Designing a minibinder against catabolite control protein A

The target is catabolite control protein A from Microbacteriaceae, a bacterial regulator of carbon metabolism. The sequence used here may represent just one of its domains.

Target sequence: MLESRPPSLAYVDGRAEAPDAADRRAGFRAALHESGGEAPAVREECGDFTRASGRAAVERLLAAGLPDAIVCANDQMALGVLDGLAEAGIDVPARVQVTGFDGIEAGRLARPRLTTVHQPMHELGRIAVSTLVERLADPSRPARSLILPVEVLLRESTL

The site includes a largely hydrophobic target helix running from Met121 to Leu136, the neighboring strand from Arg144 to Leu148, and a more polar patch around Asp20, Phe49, Asn74 and Asp102. The starting binder, 63 residues long, pairs its second strand with that target strand and lays two helices against the target helix.

Starting binder: GISLRSNPKYVELDLDFDGDGDSDDLKEEYFEEILEAFEDNLYSDAAELAAESAREEYDKEFS

The two are predicted to dock like this:
């Protein structure tokens, strides 16, 4: 691919004061610095984790100029972005790439299928409760900090 | 308290169940803290899926 100019990106954020949104934003920026290429031009758009806010973000991006990729803080906003791009007749991934975060079923069923990061929701629920059970059985148990891996799901919304 | 952080590499779940009282009260209090942490730190479908899994496990353990 010809890379004669830096890529342009839009990041669609959730609510600014949500702790997890800040962590996802920081991780996104760290990955940009580690890429080793020219730094992309990045525009940040504010959403609220809803599908409707992702759709609204596309309207603003169309008015200002479409980026090469739209990175969303969650899948619901990414689906809204796909809705807005489809309504505008913009080809994904050929003209604009789209990514999300969560790994929800609706992203697997979308067209194009959504590239995203799968969070292990079933394991989160199960482990939280099993830890509760252990704590009730033995109140002397210390606090637990658990690290669960995520999985990148490469699909049709990216090249 | 209970907190959850996620980023493109991992999900971190901190589980600090603190409290005194009757075991039935603690059980319900701790479960509500889990659900609140999911609601506060996972959004929309993700929070619902984690809560559903937690409720299934809770019913399994306490039925």
């Amino acid at each position: 691919m010809l890379e004669s100019r830096p890529p342009s990106l839009a990041y669609v954020d959730g609510r600014a004061e949500a702790p997890d949104a800040a962590d996802r934003r920081a991780g996104f920026r760290a990955a940009l610095h580690e890429s080793g290429g020219e730094a992309p031009a990045v525009r940040e758009e504010c959403g609220d984790f809803t599908r409707a806010s992702g759709r609204a973000a596309v309207e603003r991006l169309l008015a200002a100029g479409l980026p090469d990729a739209i990175v969303c803080a969650n899948d619901q906003m990414a689906l809204g972005v796909l809705d807005g791009l489809a309504e505008a007749g913009i080809d994904v991934p050929a003209r604009v790439q789209v990514t999300g975060f969560d790994g929800i079923e609706a992203g697997r069923l979308a067209r194009p299928r959504l590239t995203t990061v799968h969070q292990p929701m079933h394991e989160l629920g199960r482990i939280a409760v099993s830890t509760l059970v252990e704590r009730l059985a033995d109140p002397s148990r210390p606090a637990r900090s658990l690290i669960l891996p995520v999985e990148v799901l490469l699909r049709e919304s990216t090249l | 308290g209970i907190s959850l952080r996620s980023n493109p590499k991992y999900v971190e779940l901190d589980l600090d169940f603190d409290g005194d009282g009757d075991s039935d009260d603690l059980k319900e209090e701790y479960f509500e803290e889990i659900l609140e942490a999911f609601e506060d730190n996972l959004y929309s479908d993700a929070a619902e899926l984690a809560a559903e899994s937690a409720r299934e496990e809770y019913d399994k353990e306490f039925s």

All structures and binding outcomes here are computed, and none has been tested by experiment. Each design alters the best design so far and is compared with it.

Design 1. With phenylalanine in place of both Tyr43 and Ala50, the modelled complex seems far more loosely bound. Loop residue 43 loses its hydroxyl and trades target Asp20 for Arg15, while staying against Phe49. In the binder's second helix, Ala50 only grazed target Met121 and Gly125, whereas Phe50 presses on both, plus Leu124 and Ala128. Other binder residues lose their hold on that helix, so the ring may be wedging the partners apart.

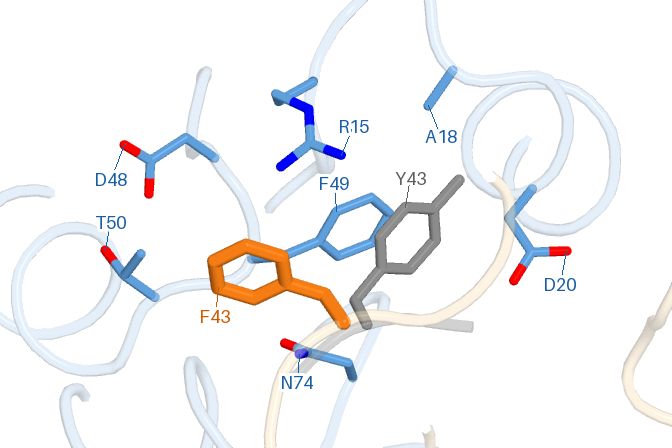
Phenylalanine in place of Tyr43 near target Arg15, Asp20 and Phe49, with the old side chain gray, the new one orange and the target's residues blue. Dashes in these pictures mark polar contacts in a single prediction; the text goes by what most predictions agree on, which may be fewer bonds.

Design 2. Incorporating leucine in place of Phe31 and threonine in place of Tyr43 is predicted to leave affinity about the same. Thr43 keeps target Phe49, reaches Asn74, and hydrogen-bonds to Asp102 and, through the backbone, to Asp20. In the first helix, Leu31 only brushes target Val129, on which Phe31 rested. A gain and a loss may be cancelling out, and neither change is kept.

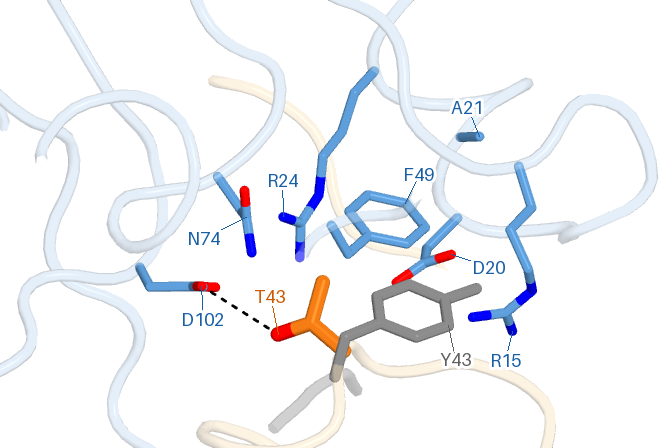
Threonine in place of Tyr43, with target Asp20, Phe49, Asn74 and Asp102.

Design 3. The variant with alanine in place of Lys9 and lysine in place of Phe38 is predicted to bind far worse, and the model cannot place it reliably. Loop residue Lys9 had little contact with the target, but Phe38, in the first helix, covered target Leu124 and Gly125. Putting a charge on that nonpolar surface is the likelier problem.

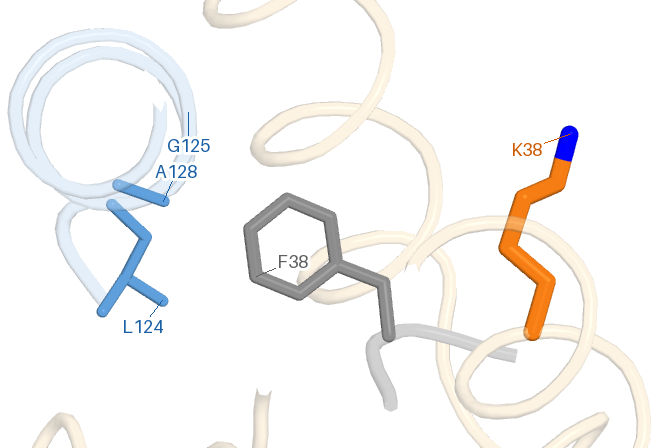
Lysine in place of Phe38, laid onto the earlier design's pose beside target Leu124, Gly125 and Ala128.

Design 4. The changes are glutamate in place of Ser6, phenylalanine in place of Leu15 and methionine in place of Asp45. The computed verdict is strongly destabilizing, with no trustworthy binding arrangement. Ser6 hydrogen-bonded to target Asp20 and Gln119, Leu15 lay against Ala128 and Thr131, and Asp45 hydrogen-bonded to Gln76. Glutamate might repel Asp20 and methionine cannot replace aspartate's bond, but the individual effects are unresolved.

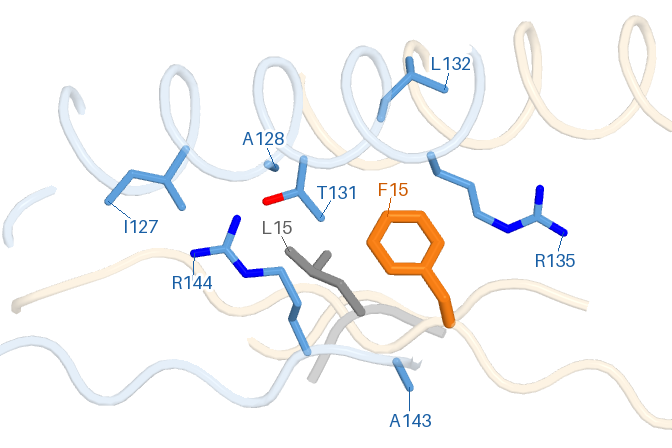
Phenylalanine in place of Leu15, laid onto the earlier design's pose near target Ala128, Thr131 and Arg144.

Design 5. The binder bearing threonine in place of Lys9, tyrosine in place of Phe17 and glutamine in place of Tyr30 is expected to stick less well than the best design so far. Position 9 stays peripheral. Tyr17 preserves the loop's contacts with target Thr131, Leu132 and Arg135 and adds a hydrogen bond to the Ala128 backbone. Gln30, in the first helix, keeps target Leu132 but loses Leu136. Although binder Leu26 now reaches Leu136, a polar side chain may cover these leucines poorly.

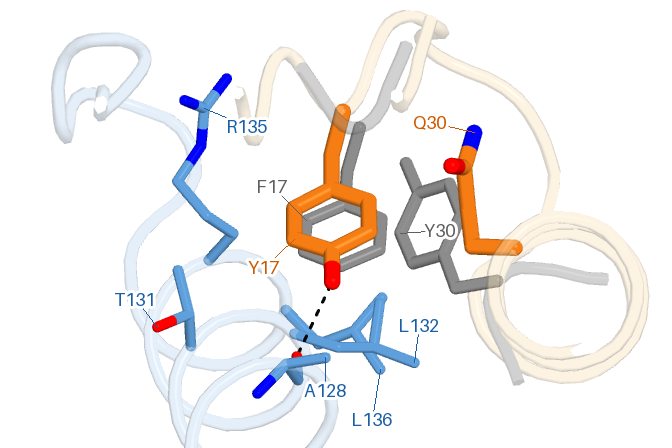
Tyrosine in place of Phe17 and glutamine in place of Tyr30, with target Ala128, Leu132 and Leu136.

Design 6. Introduced into the binder, leucine in place of Phe17 and lysine in place of Glu61 give a lower predicted affinity. Lys61 touches target Val133 from the second helix, as glutamate did. Leu17 keeps target Leu132 and Arg135 but loses Thr131, suggesting that it fills this spot less fully, though the charge reversal at 61 could also matter.

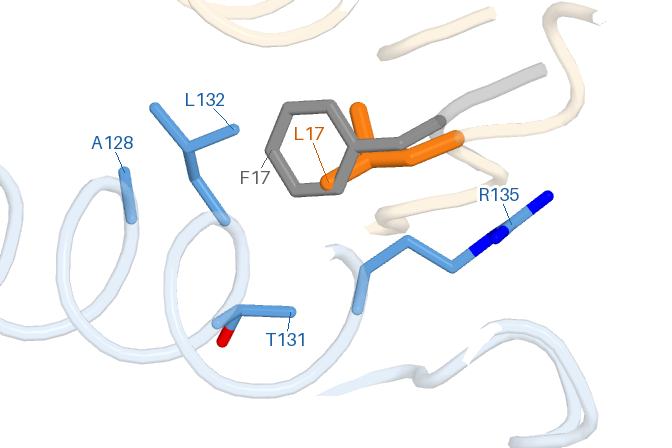
Leucine in place of Phe17, with target Thr131, Leu132 and Arg135.

Design 7. With alanine in place of Phe17 and glycine in place of Ser23, the complex is predicted to be far more loosely bound, and its geometry is uncertain. Alanine is too short to stand in for a ring spanning target Thr131, Leu132 and Arg135. Ser23 hardly met target Leu136, but glycine could loosen the binder's first helix.

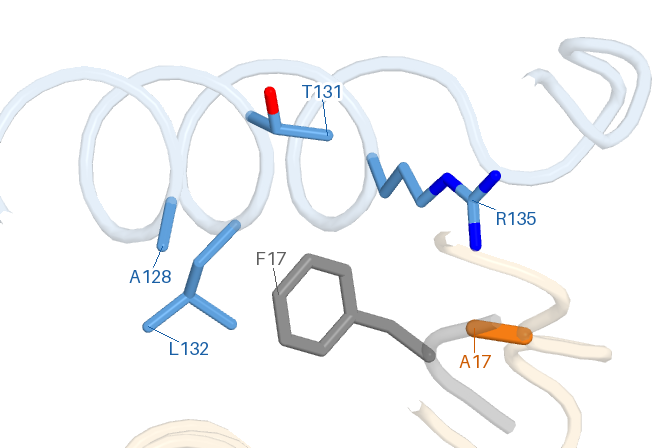
Alanine in place of Phe17, with target Thr131, Leu132 and Arg135.

Design 8. Incorporating isoleucine in place of Arg5 and tyrosine in place of Phe31 is predicted to reduce affinity sharply, leaving no dependable model of the complex. Isoleucine cannot form the salt bridge that Arg5 made from the first strand to target Asp23. Tyrosine adds a hydroxyl to the ring that lay on nonpolar target Val129. Either could be costly.

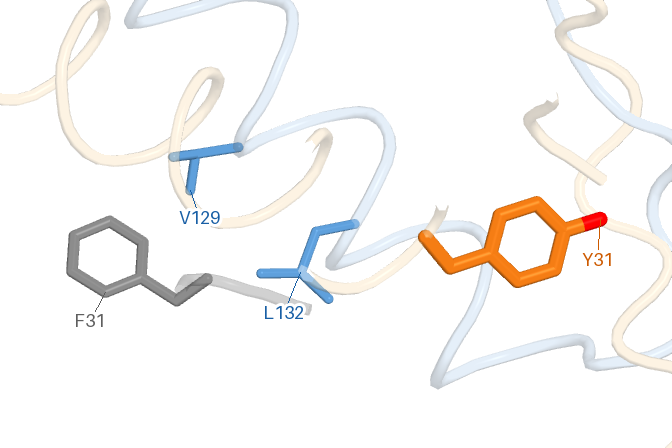
Tyrosine in place of Phe31, laid onto the earlier design's pose near target Val129 and Leu132.

Design 9. The variant with asparagine in place of Tyr10 and isoleucine in place of Leu49 binds better, according to the prediction. Asn10, in the second strand, rests on target Ile147 as tyrosine did. Ile49, in the second helix, keeps target Met121 and adds His122, while binder Ala50 settles onto Met121 and Leu13 onto Leu146. Closer packing may outweigh the contacts that binder Glu12 loses with Ser145 and Ile147. Both changes are carried forward.

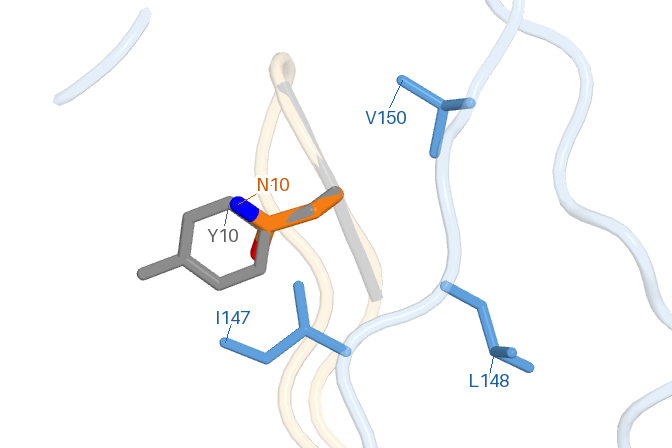
Asparagine in place of Tyr10, with target Ile147, Leu148 and Val150.

Design 10. The changes are threonine in place of both Asn7 and Tyr43, and proline in place of Ser44. The computed verdict is stabilizing for binding. Position 7 remains marginal. Thr43 gives up tyrosine's contacts with target Ala18, Asp20 and Arg24, keeps Phe49, meets Asn74 and again hydrogen-bonds to Asp102. Pro44 sits against target Phe49, which serine only skimmed, and may also steady the start of the second helix. All three are kept, though their shares of the gain are unknown.

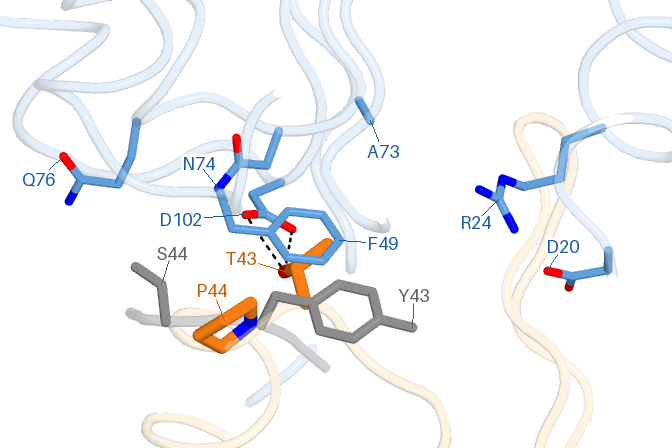
Threonine in place of Tyr43 and proline in place of Ser44, with target Phe49, Asn74 and Asp102.

Design 11. The binder bearing glycine in place of Asp16 and lysine in place of Ala46 is expected to stick far less well than the best design so far. Lys46, in the second helix, forms salt bridges with target Asp20 and Asp102. However, it also approaches positively charged target Arg24, and binder Thr43 loses Asn74 and Asp102. Gly16 all but leaves target Ala143 and may slacken the strand. New salt bridges need not repay what they displace.

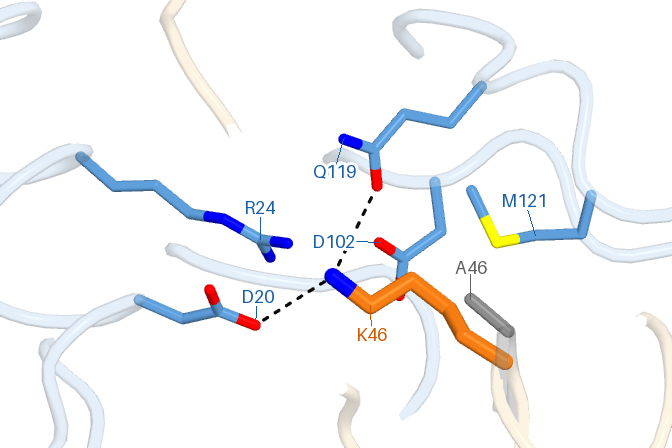
Lysine in place of Ala46, with target Asp20, Arg24 and Asp102.

Design 12. Introduced into the binder, tryptophan in place of Val11 and phenylalanine in place of Ile34 give a much lower predicted affinity. Trp11 keeps the strand pairing and hydrogen-bonds to target Gln119, but leaves Leu124, as do binder Leu4 and Leu13. Phe34, in the first helix, exchanges target Val129 and Leu132 for Thr131. The rings seem too bulky for places that branched side chains filled.

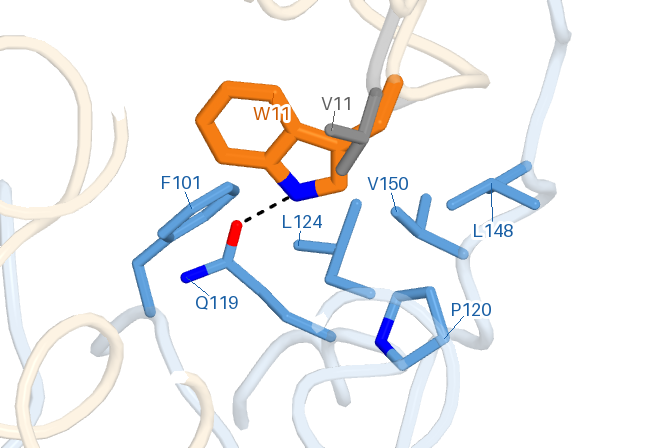
Tryptophan in place of Val11, with target Gln119, Leu124 and Leu148.

Design 13. With glutamine in place of Glu12 and phenylalanine in place of Leu15, the modelled complex seems about as tightly bound. In the second strand, Gln12 gains a hydrogen bond to target Ser145 and contact with Ile147. Phe15 adds target Ala128 and Leu146, although binder Leu13 loses Leu146. The ring evidently can fit, so it is unlikely to explain design 4 alone. This design is not kept.

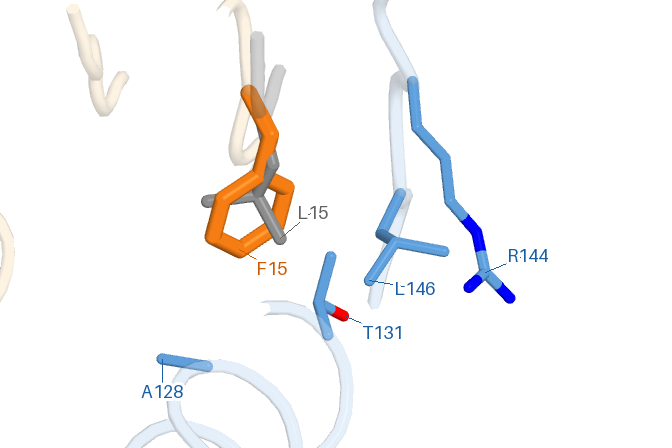
Phenylalanine in place of Leu15, with target Ala128, Thr131 and Leu146.

Design 14. Incorporating glutamine in place of Glu12 and isoleucine in place of Leu13 is predicted to boost affinity. This time Gln12 makes only glancing contact. Ile13 keeps target Leu124 and Leu146 but loses Ala128, while binder Pro8, Val11 and Tyr30 gain Phe101, Met121 and Leu136, respectively. Isoleucine's preference for strands may help seat the binder, though the local contacts do not explain the gain. Both changes are carried forward.

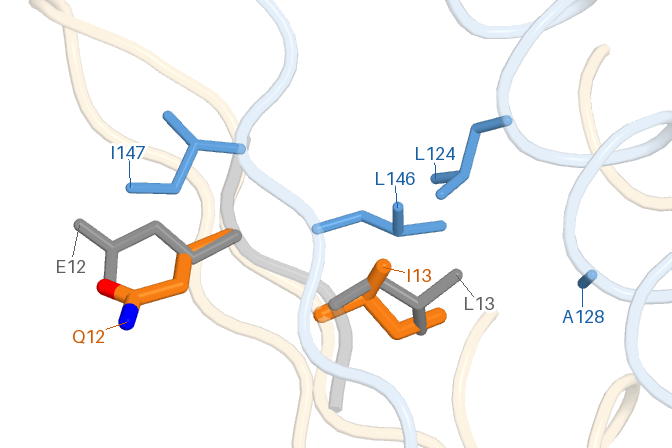
Isoleucine in place of Leu13 and glutamine in place of Glu12, with target Leu124, Leu146 and Ile147.

Design 15. The variant with alanine in place of Ser53 and proline in place of Ala54 is predicted to bind far worse. Ala53 still touches target His122 but cannot make serine's hydrogen bonds to the backbone of His122 and Arg126. Pro54 stays on target Gly125, yet a proline in mid-helix lacks the amide hydrogen that a helix needs and probably distorts it.

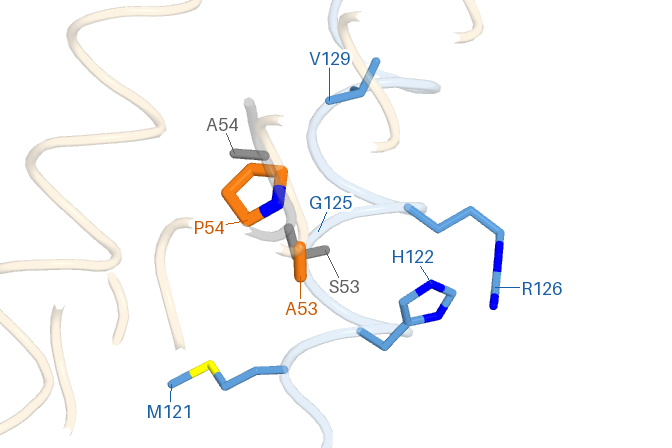
Alanine in place of Ser53 and proline in place of Ala54, with target His122, Gly125 and Arg126.

Design 16. The changes are leucine in place of Ile49 and phenylalanine in place of Ala50. The computed verdict is strongly destabilizing. Leu49 slips almost clear of target Met121. Phe50 again spreads over target Met121, Leu124, Gly125 and Ala128, while binder Leu4, Pro8 and Val11 lose contacts. The resemblance to design 1 points to crowding at position 50.

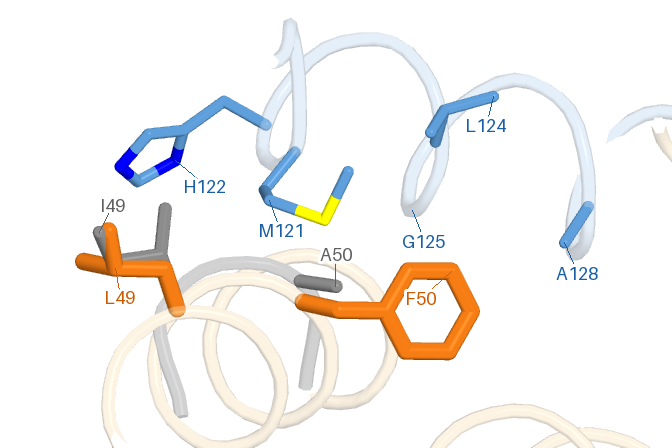
Phenylalanine in place of Ala50 and leucine in place of Ile49, with target Met121, Leu124 and Gly125.

Design 17. The binder bearing valine in place of Leu4 and aspartate in place of Glu48 is expected to stick about as well as the best design so far. The shorter Val4, in the first strand, scarcely reaches target Leu124, and position 48 has no lasting target contact either way. Binder Gln12 regains Ser145 and Ile147, perhaps offsetting packing lost elsewhere. Neither change is kept.

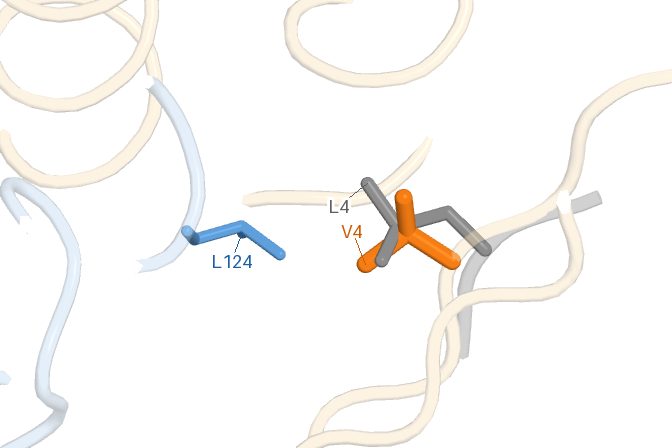
Valine in place of Leu4, beside target Leu124.

Design 18. Introduced into the binder, leucine in place of both Asp16 and Ala54, with phenylalanine in place of Ala46, gives a much lower predicted affinity. Leu16 keeps target Ala143. Phe46 extends from target Met121 to Gln119, Pro120 and Leu124. Leu54 moves from target Gly125 to Val129, which binder Phe31 and Ile34 lose. The larger side chains appear to displace existing packing.

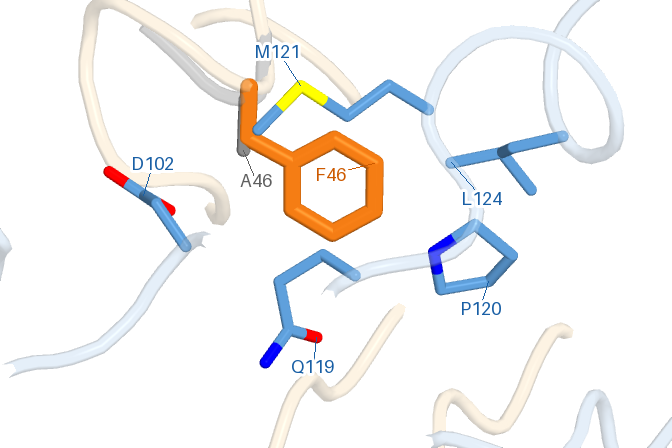
Phenylalanine in place of Ala46, with target Gln119, Pro120, Met121 and Leu124.

The best overall is design 14, which carries Thr7, Asn10, Gln12, Ile13, Thr43, Pro44 and Ile49. It is predicted to bind far better than the starting binder, with a confidently modelled interface.

Final binder: GISLRSTPKNVQIDLDFDGDGDSDDLKEEYFEEILEAFEDNLTPDAAEIAAESAREEYDKEFS

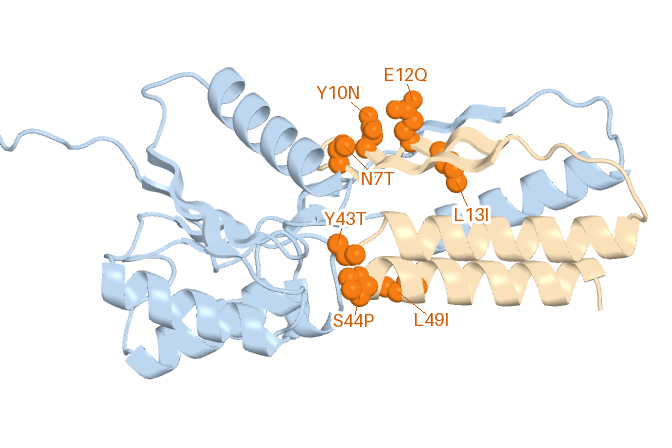
The final complex, with the target pale blue, the binder pale orange and the side chains that differ from the start as orange spheres.

What does this target want from a binder? Since the changes came in groups, the preferences at single positions are inferences. The predictions favor a strand whose backbone pairs with target Arg144, Leu146 and Leu148, with branched hydrophobic side chains at binder positions 11 and 13 and leucine or phenylalanine at 15. They also favor nonpolar cover for the target helix, supplied by binder Phe17, Tyr30, Phe31, Ile34, Phe38 and Ile49.

Where the binder's second helix passes target Met121 and Gly125, the predictions favor small residues: alanine at 46, 50 and 54, and a hydrogen-bonding serine at 53. Around the edge, they favor binder Arg5 facing target Asp23, Ser6 at Gln119, Thr43 at Asp102, Pro44 on Phe49 and Asp45 at Gln76. They disfavor bulk at the tight positions, charge on the nonpolar face, a smaller side chain at 17, proline in mid-helix, and new contacts that come at the expense of established ones.